Binder design notes: a strand-rich face of a bacterial Zn-ribbon/OB-fold protein

This site asks a small binder to solve several chemical problems at once. Much of the surface is β-strand, with valines, a phenylalanine and a tryptophan offering greasy contact, while tyrosines and threonines add hydroxyl groups among them. Backbone groups are also open to hydrogen bonding, and acidic and basic side chains stand close by, so a charge that suits one spot may be repelled at another. A binder has to cover the greasy parts without burying polar groups that lack partners. The target is a Zn-ribbon domain-containing OB-fold protein from bacteria, and the binder is a 64-residue minibinder. Structures and outcomes alike are computed: each verdict on binding is a forecast resting on a modelled interface score, not a measurement.

Target: MSLIERYQKTTDIGYWEGQIPMSYIYTAGRAGEKFFRELINGKIFGSKCDACKTIYVPAKIFCEKCFARLEDKYLDVGTKGKVYTFTQCYETYEGIRKEKPSVVAVIKIDGTQGFLVHWLGEIDFEKVSIGMPVEAVFKPKKDREGSILDIKYFKPVK

Starting binder: HYERIYPNKDLDGNDVYLVLTFFPDDRFRRRDDDGRAYLVVARLYDEDGNLLAFSYFFAEDDDH

Modelled complex:
């Protein structure tokens, strides 16, 4: 059972003393449910405010600028983005060496105000750069579960 | 669990901090893993400590 599944079993377990960032993902409500369901379909969904044109990823139920409700304004934002920032992680959970690092990147989704954080794959770790264009690679549909893990990694785009 | 902080720059050249929190408890592993994959929570903060992005994934001890 994943940490997220464990926290989803109680209505207030997503709140830790002084630490509420986990609850944002678990308490997204209908917008978060739409976002996760569409990952099963190999799509990244956001929500668009028609008044100010802001596109949120993951999808939100209201516009933070206009306070308009967005619950019927979900849209496919595509799977492409740019590396906003990244790190090379050389260490395992046990603190032991890795010959080659894993690269964790924050991806700014093209045409939106949204970020996703995920592994990079199909990369040369020495050539990863801020601003590098990338696209999502999804697991086979039979292996998708309706979570961020349905995205296998982001890979460079030529 | 434990955390590691990775400072870097963003697209605009501002300082940002990517924080990875590792959860090694066996209860947080994928069911079809043979005990090598563990939960990692990722958070991105700006210089003022505002949370900009949040996600999770599973890491393996050796992906080669």
């Amino acid at each position: 059972m994943s940490l997220i599944e464990r926290y989803q079993k109680t209505t207030d377990i997503g709140y830790w003393e002084g630490q509420i960032p986990m609850s944002y993902i678990y308490t997204a409500g209908r917008a978060g449910e739409k976002f996760f369901r569409e990952l099963i379909n190999g799509k990244i969904f956001g929500s668009k405010c028609d008044a100010c044109k802001t596109i949120y990823v993951p999808a939100k139920i209201f516009c933070e600028k206009c306070f308009a409700r967005l619950e019927d304004k979900y849209l496919d934002v595509g799977t492409k983005g740019k590396v906003y920032t990244f790190t090379q992680c050389y260490e395992t959970y046990e603190g032991i060496r890795k010959e080659k690092p894993s690269v964790v990147a924050v991806i700014k989704i093209d045409g939106t105000q949204g970020f996703l954080v995920h592994w990079l794959g199909e990369i040369d770790f020495e050539k990863v750069s801020i601003g590098m264009p990338v696209e999502a690679v999804f697991k086979p549909k039979k292996d998708r579960e309706g979570s961020i893990l349905d995205i296998k990694y982001f890979k460079p785009v030529k | 669990h434990y955390e590691r902080i990775y400072p870097n720059k963003d697209l605009d050249g501002n300082d940002v901090y990517l924080v990875l929190t590792f959860f090694p408890d066996d209860r947080f592993r994928r069911r079809d893993d043979d005990g090598r994959a563990y939960l990692v929570v990722a958070r991105l903060y700006d210089e003022d400590g505002n949370l900009l992005a949040f996600s999770y994934f599973f890491a393996e001890d050796d992906d080669h």

In the starting model, the binder's four strands cover the site. Its Y2, R4 and Y38 meet the target around E91 to Y93, its N8 to L11 run beside Y84 to F86, and its fourth strand lies near V117 and W119. This is the first working design; each variant below is compared with the working design of its moment and replaces it only if superior.

The first variant carries N8A and Y38F, on strands 1 and 3, and is inferior by the score. N8 had hydrogen-bonded to the backbone of target F86, and Y38 to the backbone of Y93 while stacking against that residue. Both mutations remove a polar group, so lost hydrogen bonds may explain the drop, but the new pose is too uncertain to show it or to divide the blame.

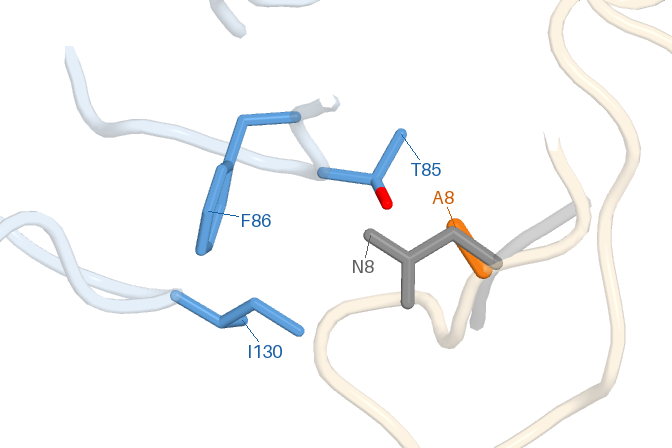
Close-up of N8A, the old side chain in gray and the new one in orange, with target residues T85, F86 and I130 in blue. Here and below, any dashes link polar atoms that lie close in one sampled model; the discussion ignores those that don't recur across predictions.

The next variant pairs L11N, in the loop after strand 1, with F23L on strand 2. Computed binding goes down. L11 had rested against target Y84 and I130 and shared a backbone hydrogen bond with Y84, whereas F23 only grazed W16. Asparagine is polar and probably a poor match for that greasy pocket, though the model of the variant is not reliable enough to confirm this.

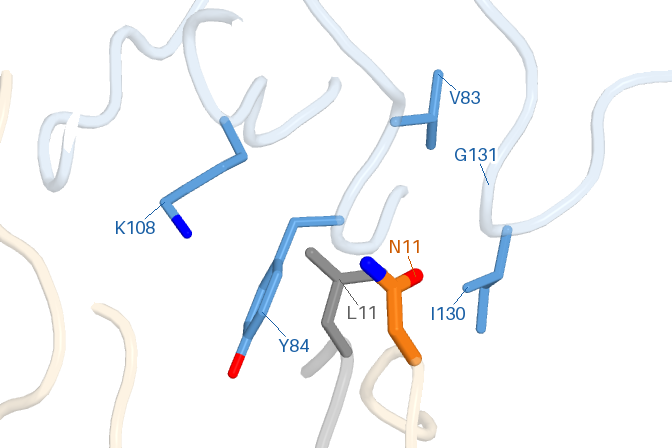
Close-up of L11N, with target residues V83, Y84, K108, I130 and G131.

A37S and R43Q, both on strand 3, come next, and together they are predicted to be tolerated, with no real change. Neither A37 nor its serine replacement touches the target steadily. R43 lay at the fringe near Q19, and glutamine sits just as loosely near P21. With so little contact at stake, a flat result is unsurprising. The working design stays as it was.

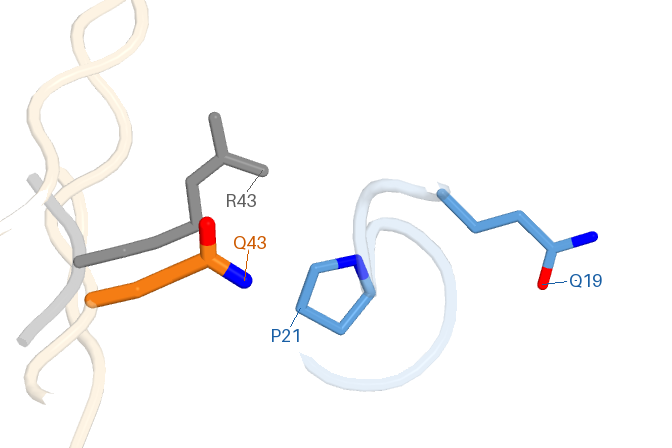
Close-up of R43Q, with target residues Q19 and P21.

R4E and Y38I are then tried together, on strands 1 and 3, and the pair is predicted to be damaging. R4 had formed a salt bridge with target E91, and Y38 had its contacts with Y93. Glutamate at position 4 would set a negative charge facing another one, a likely source of repulsion. Isoleucine also gives up the aromatic ring and hydroxyl of Y38, so the loss cannot be pinned on either mutation.

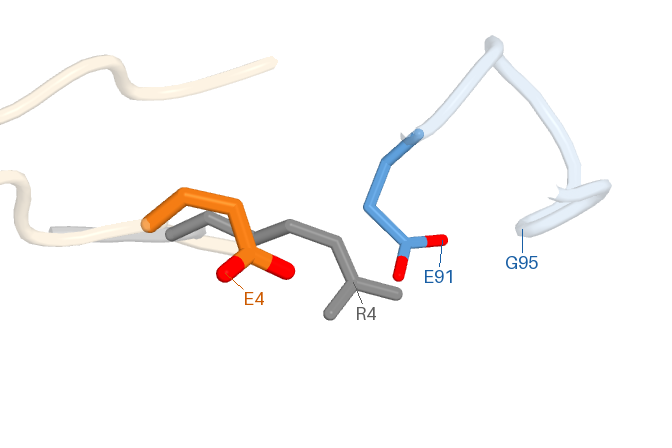
Close-up of R4E, with target residues E91 and G95.

A triple variant follows: Y2R and D10A on strand 1, and A59E at the end of strand 4. By the score it is level with the working design. R2 still hydrogen-bonds to the backbone of target Y93 and lies against it. A10 loses the hydrogen bond that D10 made to Y84, but the binder's D12 now makes one. E59 gains a salt bridge with K98, while R30 loses its own with E145. Gains and losses may roughly cancel.

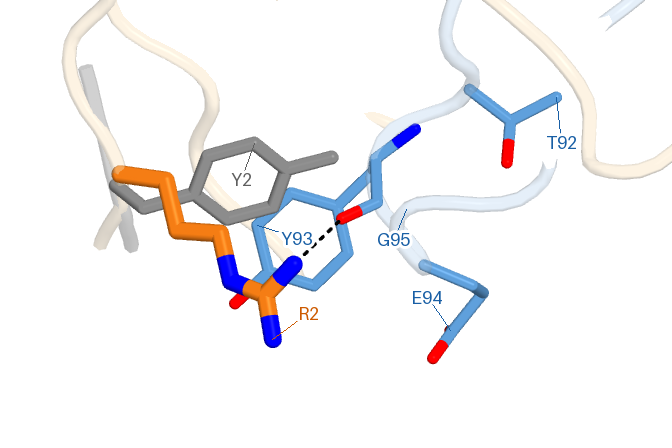
Close-up of Y2R, with target residues T92, Y93, E94 and G95.

A42L on strand 3 and L51G in the loop before strand 4 make an inferior variant by the score. A42 had sat snugly on target V117; L51 had no steady contact with the target. Leucine is much larger than alanine, so crowding against V117 is a reasonable suspicion. The variant's pose is not trustworthy, however, and L51G could have harmed the binder's own fold.

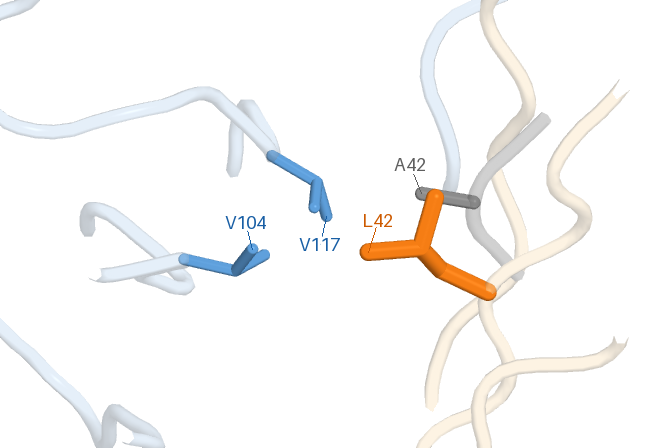
Close-up of A42L, with target residues V104 and V117.

F23W on strand 2 is combined with L52E and A53Q on strand 4, and computed binding hardly moves. W23 settles against target Y7, where F23 had only brushed W16. Q53 keeps the contact with F115, and position 52 stays marginal. Elsewhere S55 loses its hydrogen bond to the backbone of V117, which may offset what the larger tryptophan ring gains.

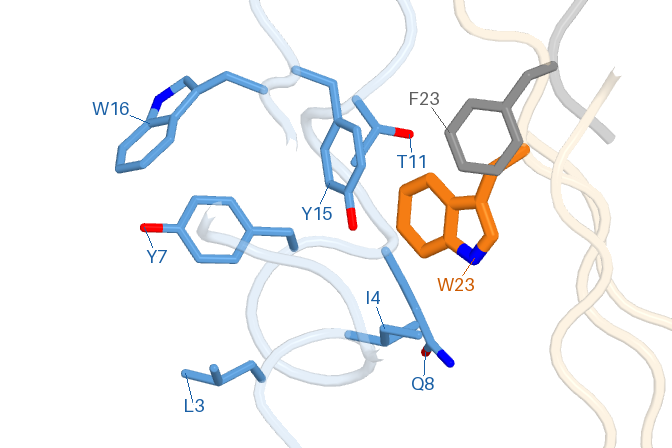
Close-up of F23W, with target residues L3, I4, Y7, Q8, T11, Y15 and W16.

D10A returns, this time with F54H and F57L on strand 4, and the variant is superior by the score. A10 still touches target Y84, and D12 again supplies a hydrogen bond there. H54 moves from P21 to I25, while L57 keeps V104 and W119 and adds H118. The smaller, flexible leucine may fit that greasy patch more easily than phenylalanine, but the three mutations were not separated. All three are carried forward in the new working design.

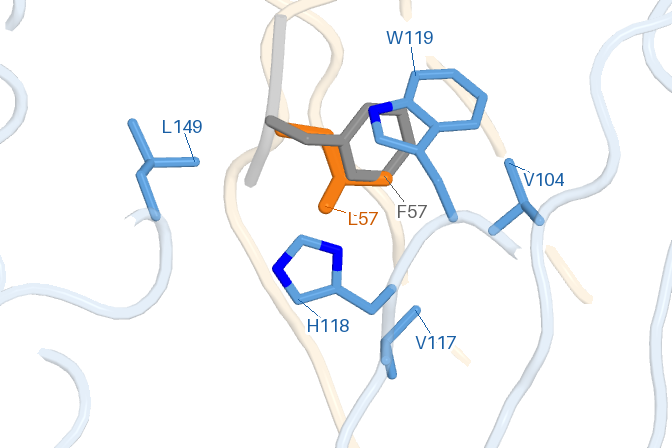
Close-up of F57L, with target residues V104, V117, H118, W119 and L149.

A10V and Y38F, on strands 1 and 3, are tested on this new background. Computed binding goes down by a large margin. A10 had rested on target Y84 and Y38 on Y93, and neither replacement is placed with confidence. Valine's extra bulk beside Y84 may be one problem. Y38F also accompanied the loss in the first variant, which raises suspicion about removing that hydroxyl without proving it.

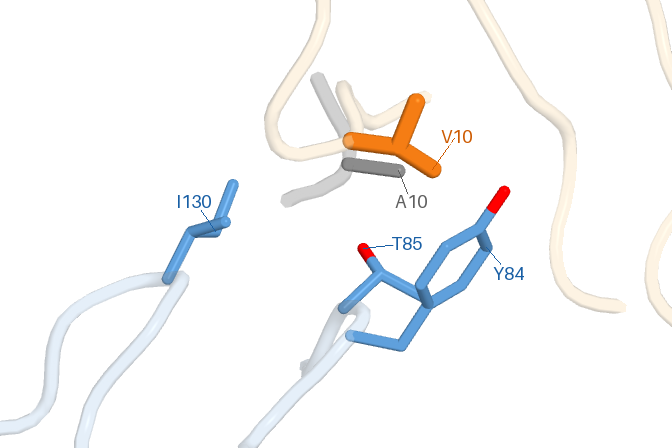
Close-up of A10V, with target residues Y84, T85 and I130.

R30N, in the loop after strand 2, and R43V, on strand 3, are predicted to be damaging together. R30 had paired with target E145 and lain along L149, despite the like charge of K139 nearby; N30 keeps no steady contact. V43 also drops the loose contacts R43 had near Y7, T10 and W16. Losing a positive charge near E145 is a plausible cost, though R43V may share it.

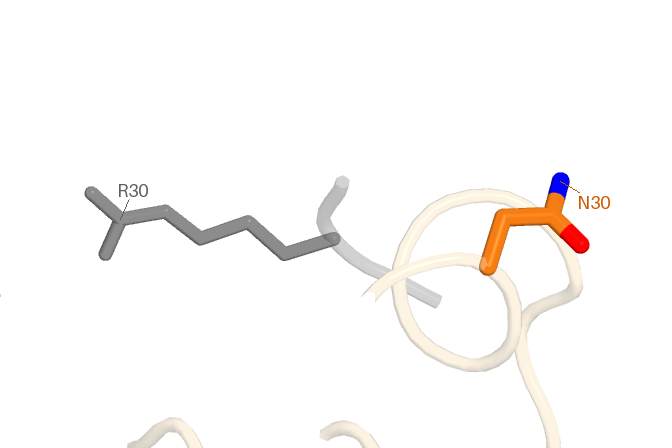
Close-up of R30N, with the old binder laid onto the new pose and no target residue close enough to be drawn.

F23Y and Y38W, on strands 2 and 3, leave the score about where it was. Position 23 has no steady contact with the target before or after. W38 stays against target Y93, as Y38 did, and keeping an aromatic ring there probably helps the change pass. Y56 loses its contact with I25, with no visible penalty overall.

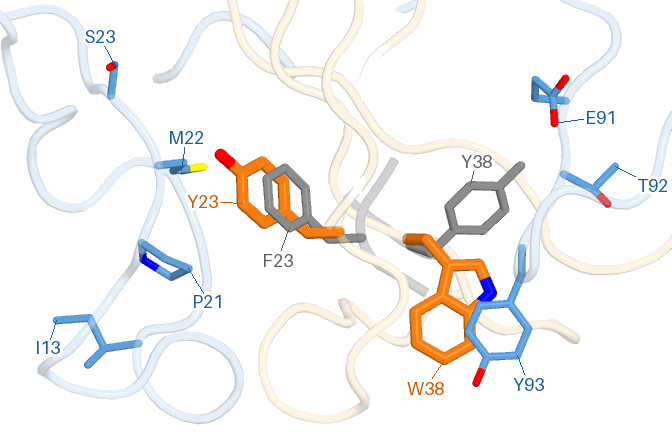
Close-up of F23Y and Y38W, with target residues I13, P21, M22, S23, E91, T92 and Y93.

S55F and A59D, both on strand 4, form a variant that is inferior by the score. F55 touches more of the target than S55 did, reaching P58, L116, V117 and I148, but the hydrogen bond to the backbone of V117 is gone. D59 still touches W119 and forms no salt bridge. The bulky ring may have bought its contacts by displacing the binder, since the whole pose shifts.

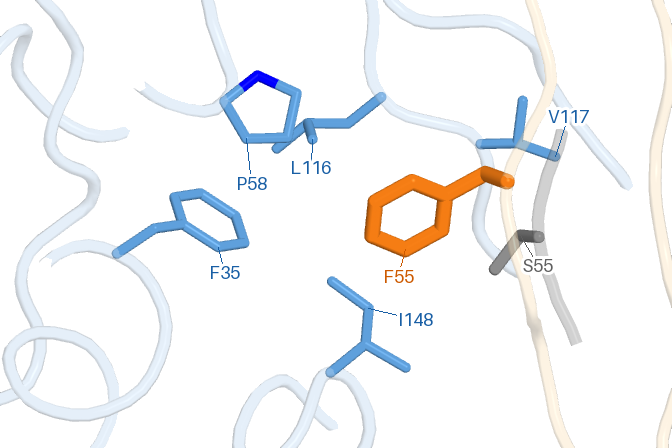
Close-up of S55F, with target residues F35, P58, L116, V117 and I148.

L11I in the first loop, P24H on strand 2 and D61E near the C-terminus are predicted to be tolerated as a set. I11 keeps the backbone hydrogen bond with target Y84 and the contact with I130, adding G131. H24 remains on Y93, and E61 stays as marginal as D61. Each mutation largely preserves the character of its contact, which fits the unchanged score.

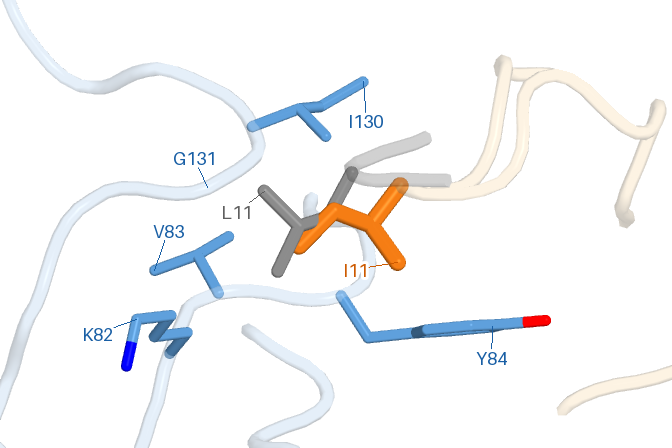
Close-up of L11I, with target residues K82, V83, Y84, I130 and G131.

N8A on strand 1 and R43Q on strand 3 make another neutral variant: computed binding neither rises nor falls noticeably. A8 gives up the hydrogen bond to the backbone of target F86 and only skims T85 and F86. Q43 keeps just a loose contact with Y7. That hydrogen bond therefore seems dispensable here, perhaps because N8 had to shed water to make it.

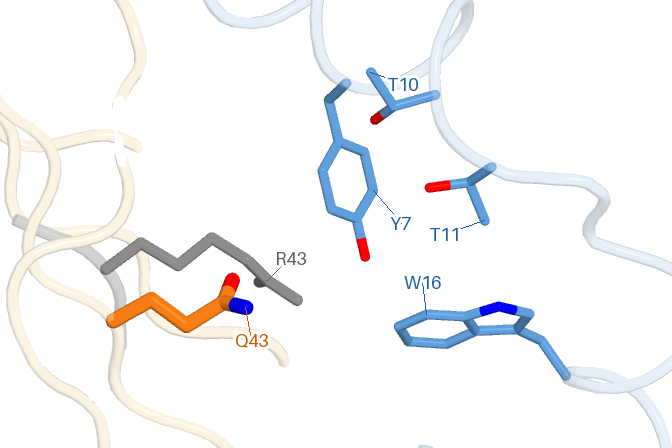
Close-up of R43Q, with target residues Y7, T10, T11 and W16.

F22W on strand 2 and A59E on strand 4 come together, and the pair is predicted to be advantageous. F22 had only grazed target C89 and E91, whereas W22 lies firmly on C89, T92 and Y93. E59 stays on W119 and adds a salt bridge with K98. A larger aromatic surface and a matched charge both make sense, but their shares are unknown. Both mutations enter the working design.

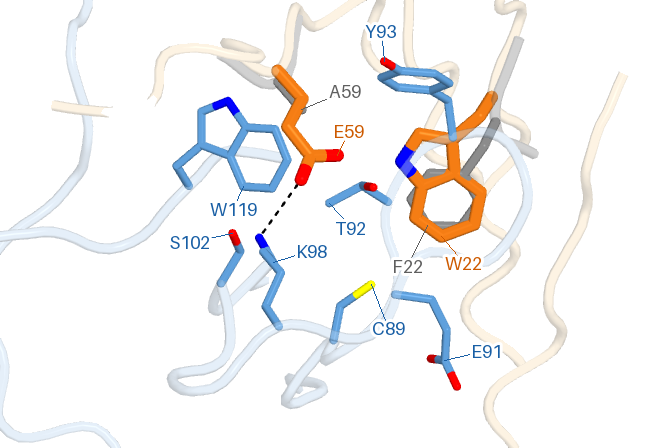
Close-up of F22W and A59E, with target residues C89, E91, T92, Y93, K98, S102 and W119.

L20I on strand 2 and L57T on strand 4 yield an inferior variant by the score. I20 holds the same target contacts, C89 and V104, as L20 did. T57 keeps W119 but loses H118, and nearby the salt bridge from E59 to K98 and the backbone hydrogen bond from F58 to W119 also vanish. Threonine is smaller and more polar than leucine, so position 57 is the likelier culprit.

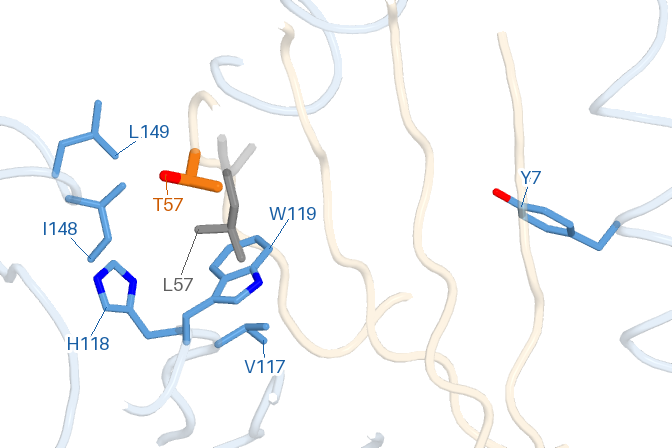
Close-up of L57T, with target residues Y7, V117, H118, W119, I148 and L149.

L39M and Y56Q, on strands 3 and 4, cause no clear change in computed binding. Position 39 has no steady target contact either way, and Q56 lightly touches I148 and L149, having lost the edge contacts with I20 and Y24. R30 also loses its salt bridge with E145 as the pose shifts, yet V40 gains W119. These changes may balance out.

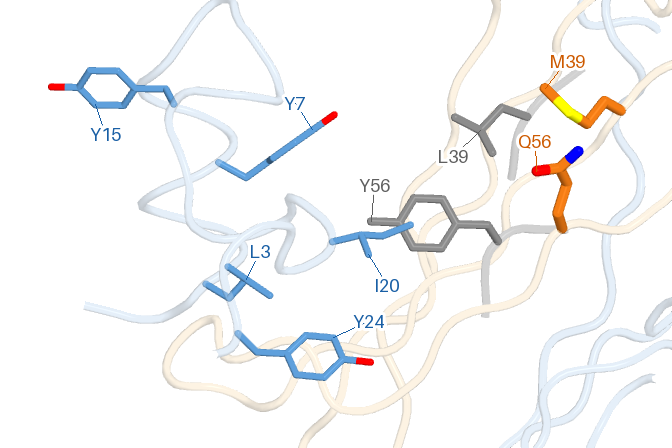
Close-up of Y56Q and L39M, with target residues L3, Y7, Y15, I20 and Y24.

H1G at the N-terminus and N8V on strand 1 give a variant that is superior by the score. N8 had hydrogen-bonded to target T85 and to the backbone of F86; V8 trades both bonds for greasy contact with T85. Valine suits a β-strand, which may help. G1 merely brushes Y93, while I5 gains Y7 and Y17 gains L3. Both mutations are kept, though neither was tested alone.

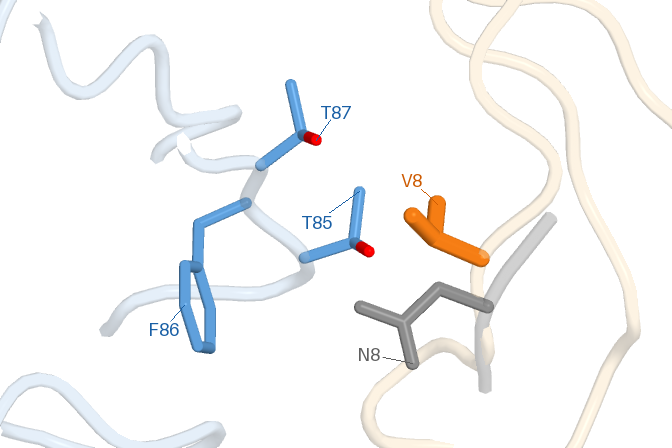
Close-up of N8V, with target residues T85, F86 and T87.

This is the best design overall, predicted to be far better than the start, and it carries H1G, N8V, D10A, F22W, F54H, F57L and A59E.

Best design: GYERIYPVKALDGNDVYLVLTWFPDDRFRRRDDDGRAYLVVARLYDEDGNLLAHSYLFEEDDDH

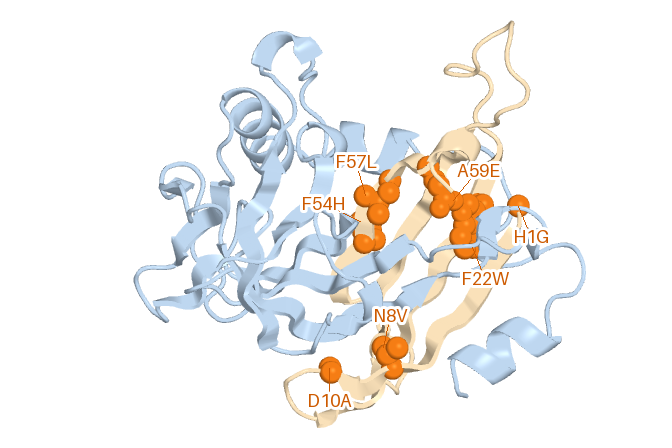
The whole complex, with the target in pale blue, the binder in pale orange, and the side chains that differ from the start as orange spheres.

What this target wants, as far as the predictions go, is a binder that matches each patch in kind. Along Y84 to F86, they favor small or greasy side chains: valine at 8, alanine at 10, and leucine or isoleucine at 11. Valine at 10 and asparagine at 11 appear only in losing pairs. Around E91 to Y93, they favor tryptophan at 22, an aromatic at 38 and a positive charge at 4. At 38, tyrosine and tryptophan hold up, while phenylalanine and isoleucine always lose in company, so a ring alone may not suffice.

Near V117 to W119, the predictions favor leucine at 57, small residues at 42 and 55, and glutamate at 59, where it can reach K98. Threonine at 57, leucine at 42 and phenylalanine at 55 are best avoided, though each was tested with a partner. Position 43 accepts arginine or glutamine, while valine there lost alongside R30N. The edge positions 37, 39 and 56 tolerate the modest changes tried. The broad lesson is to fill greasy patches without crowding them, to pair charges with their opposites, and to give up a hydrogen bond only where the replacement fits well.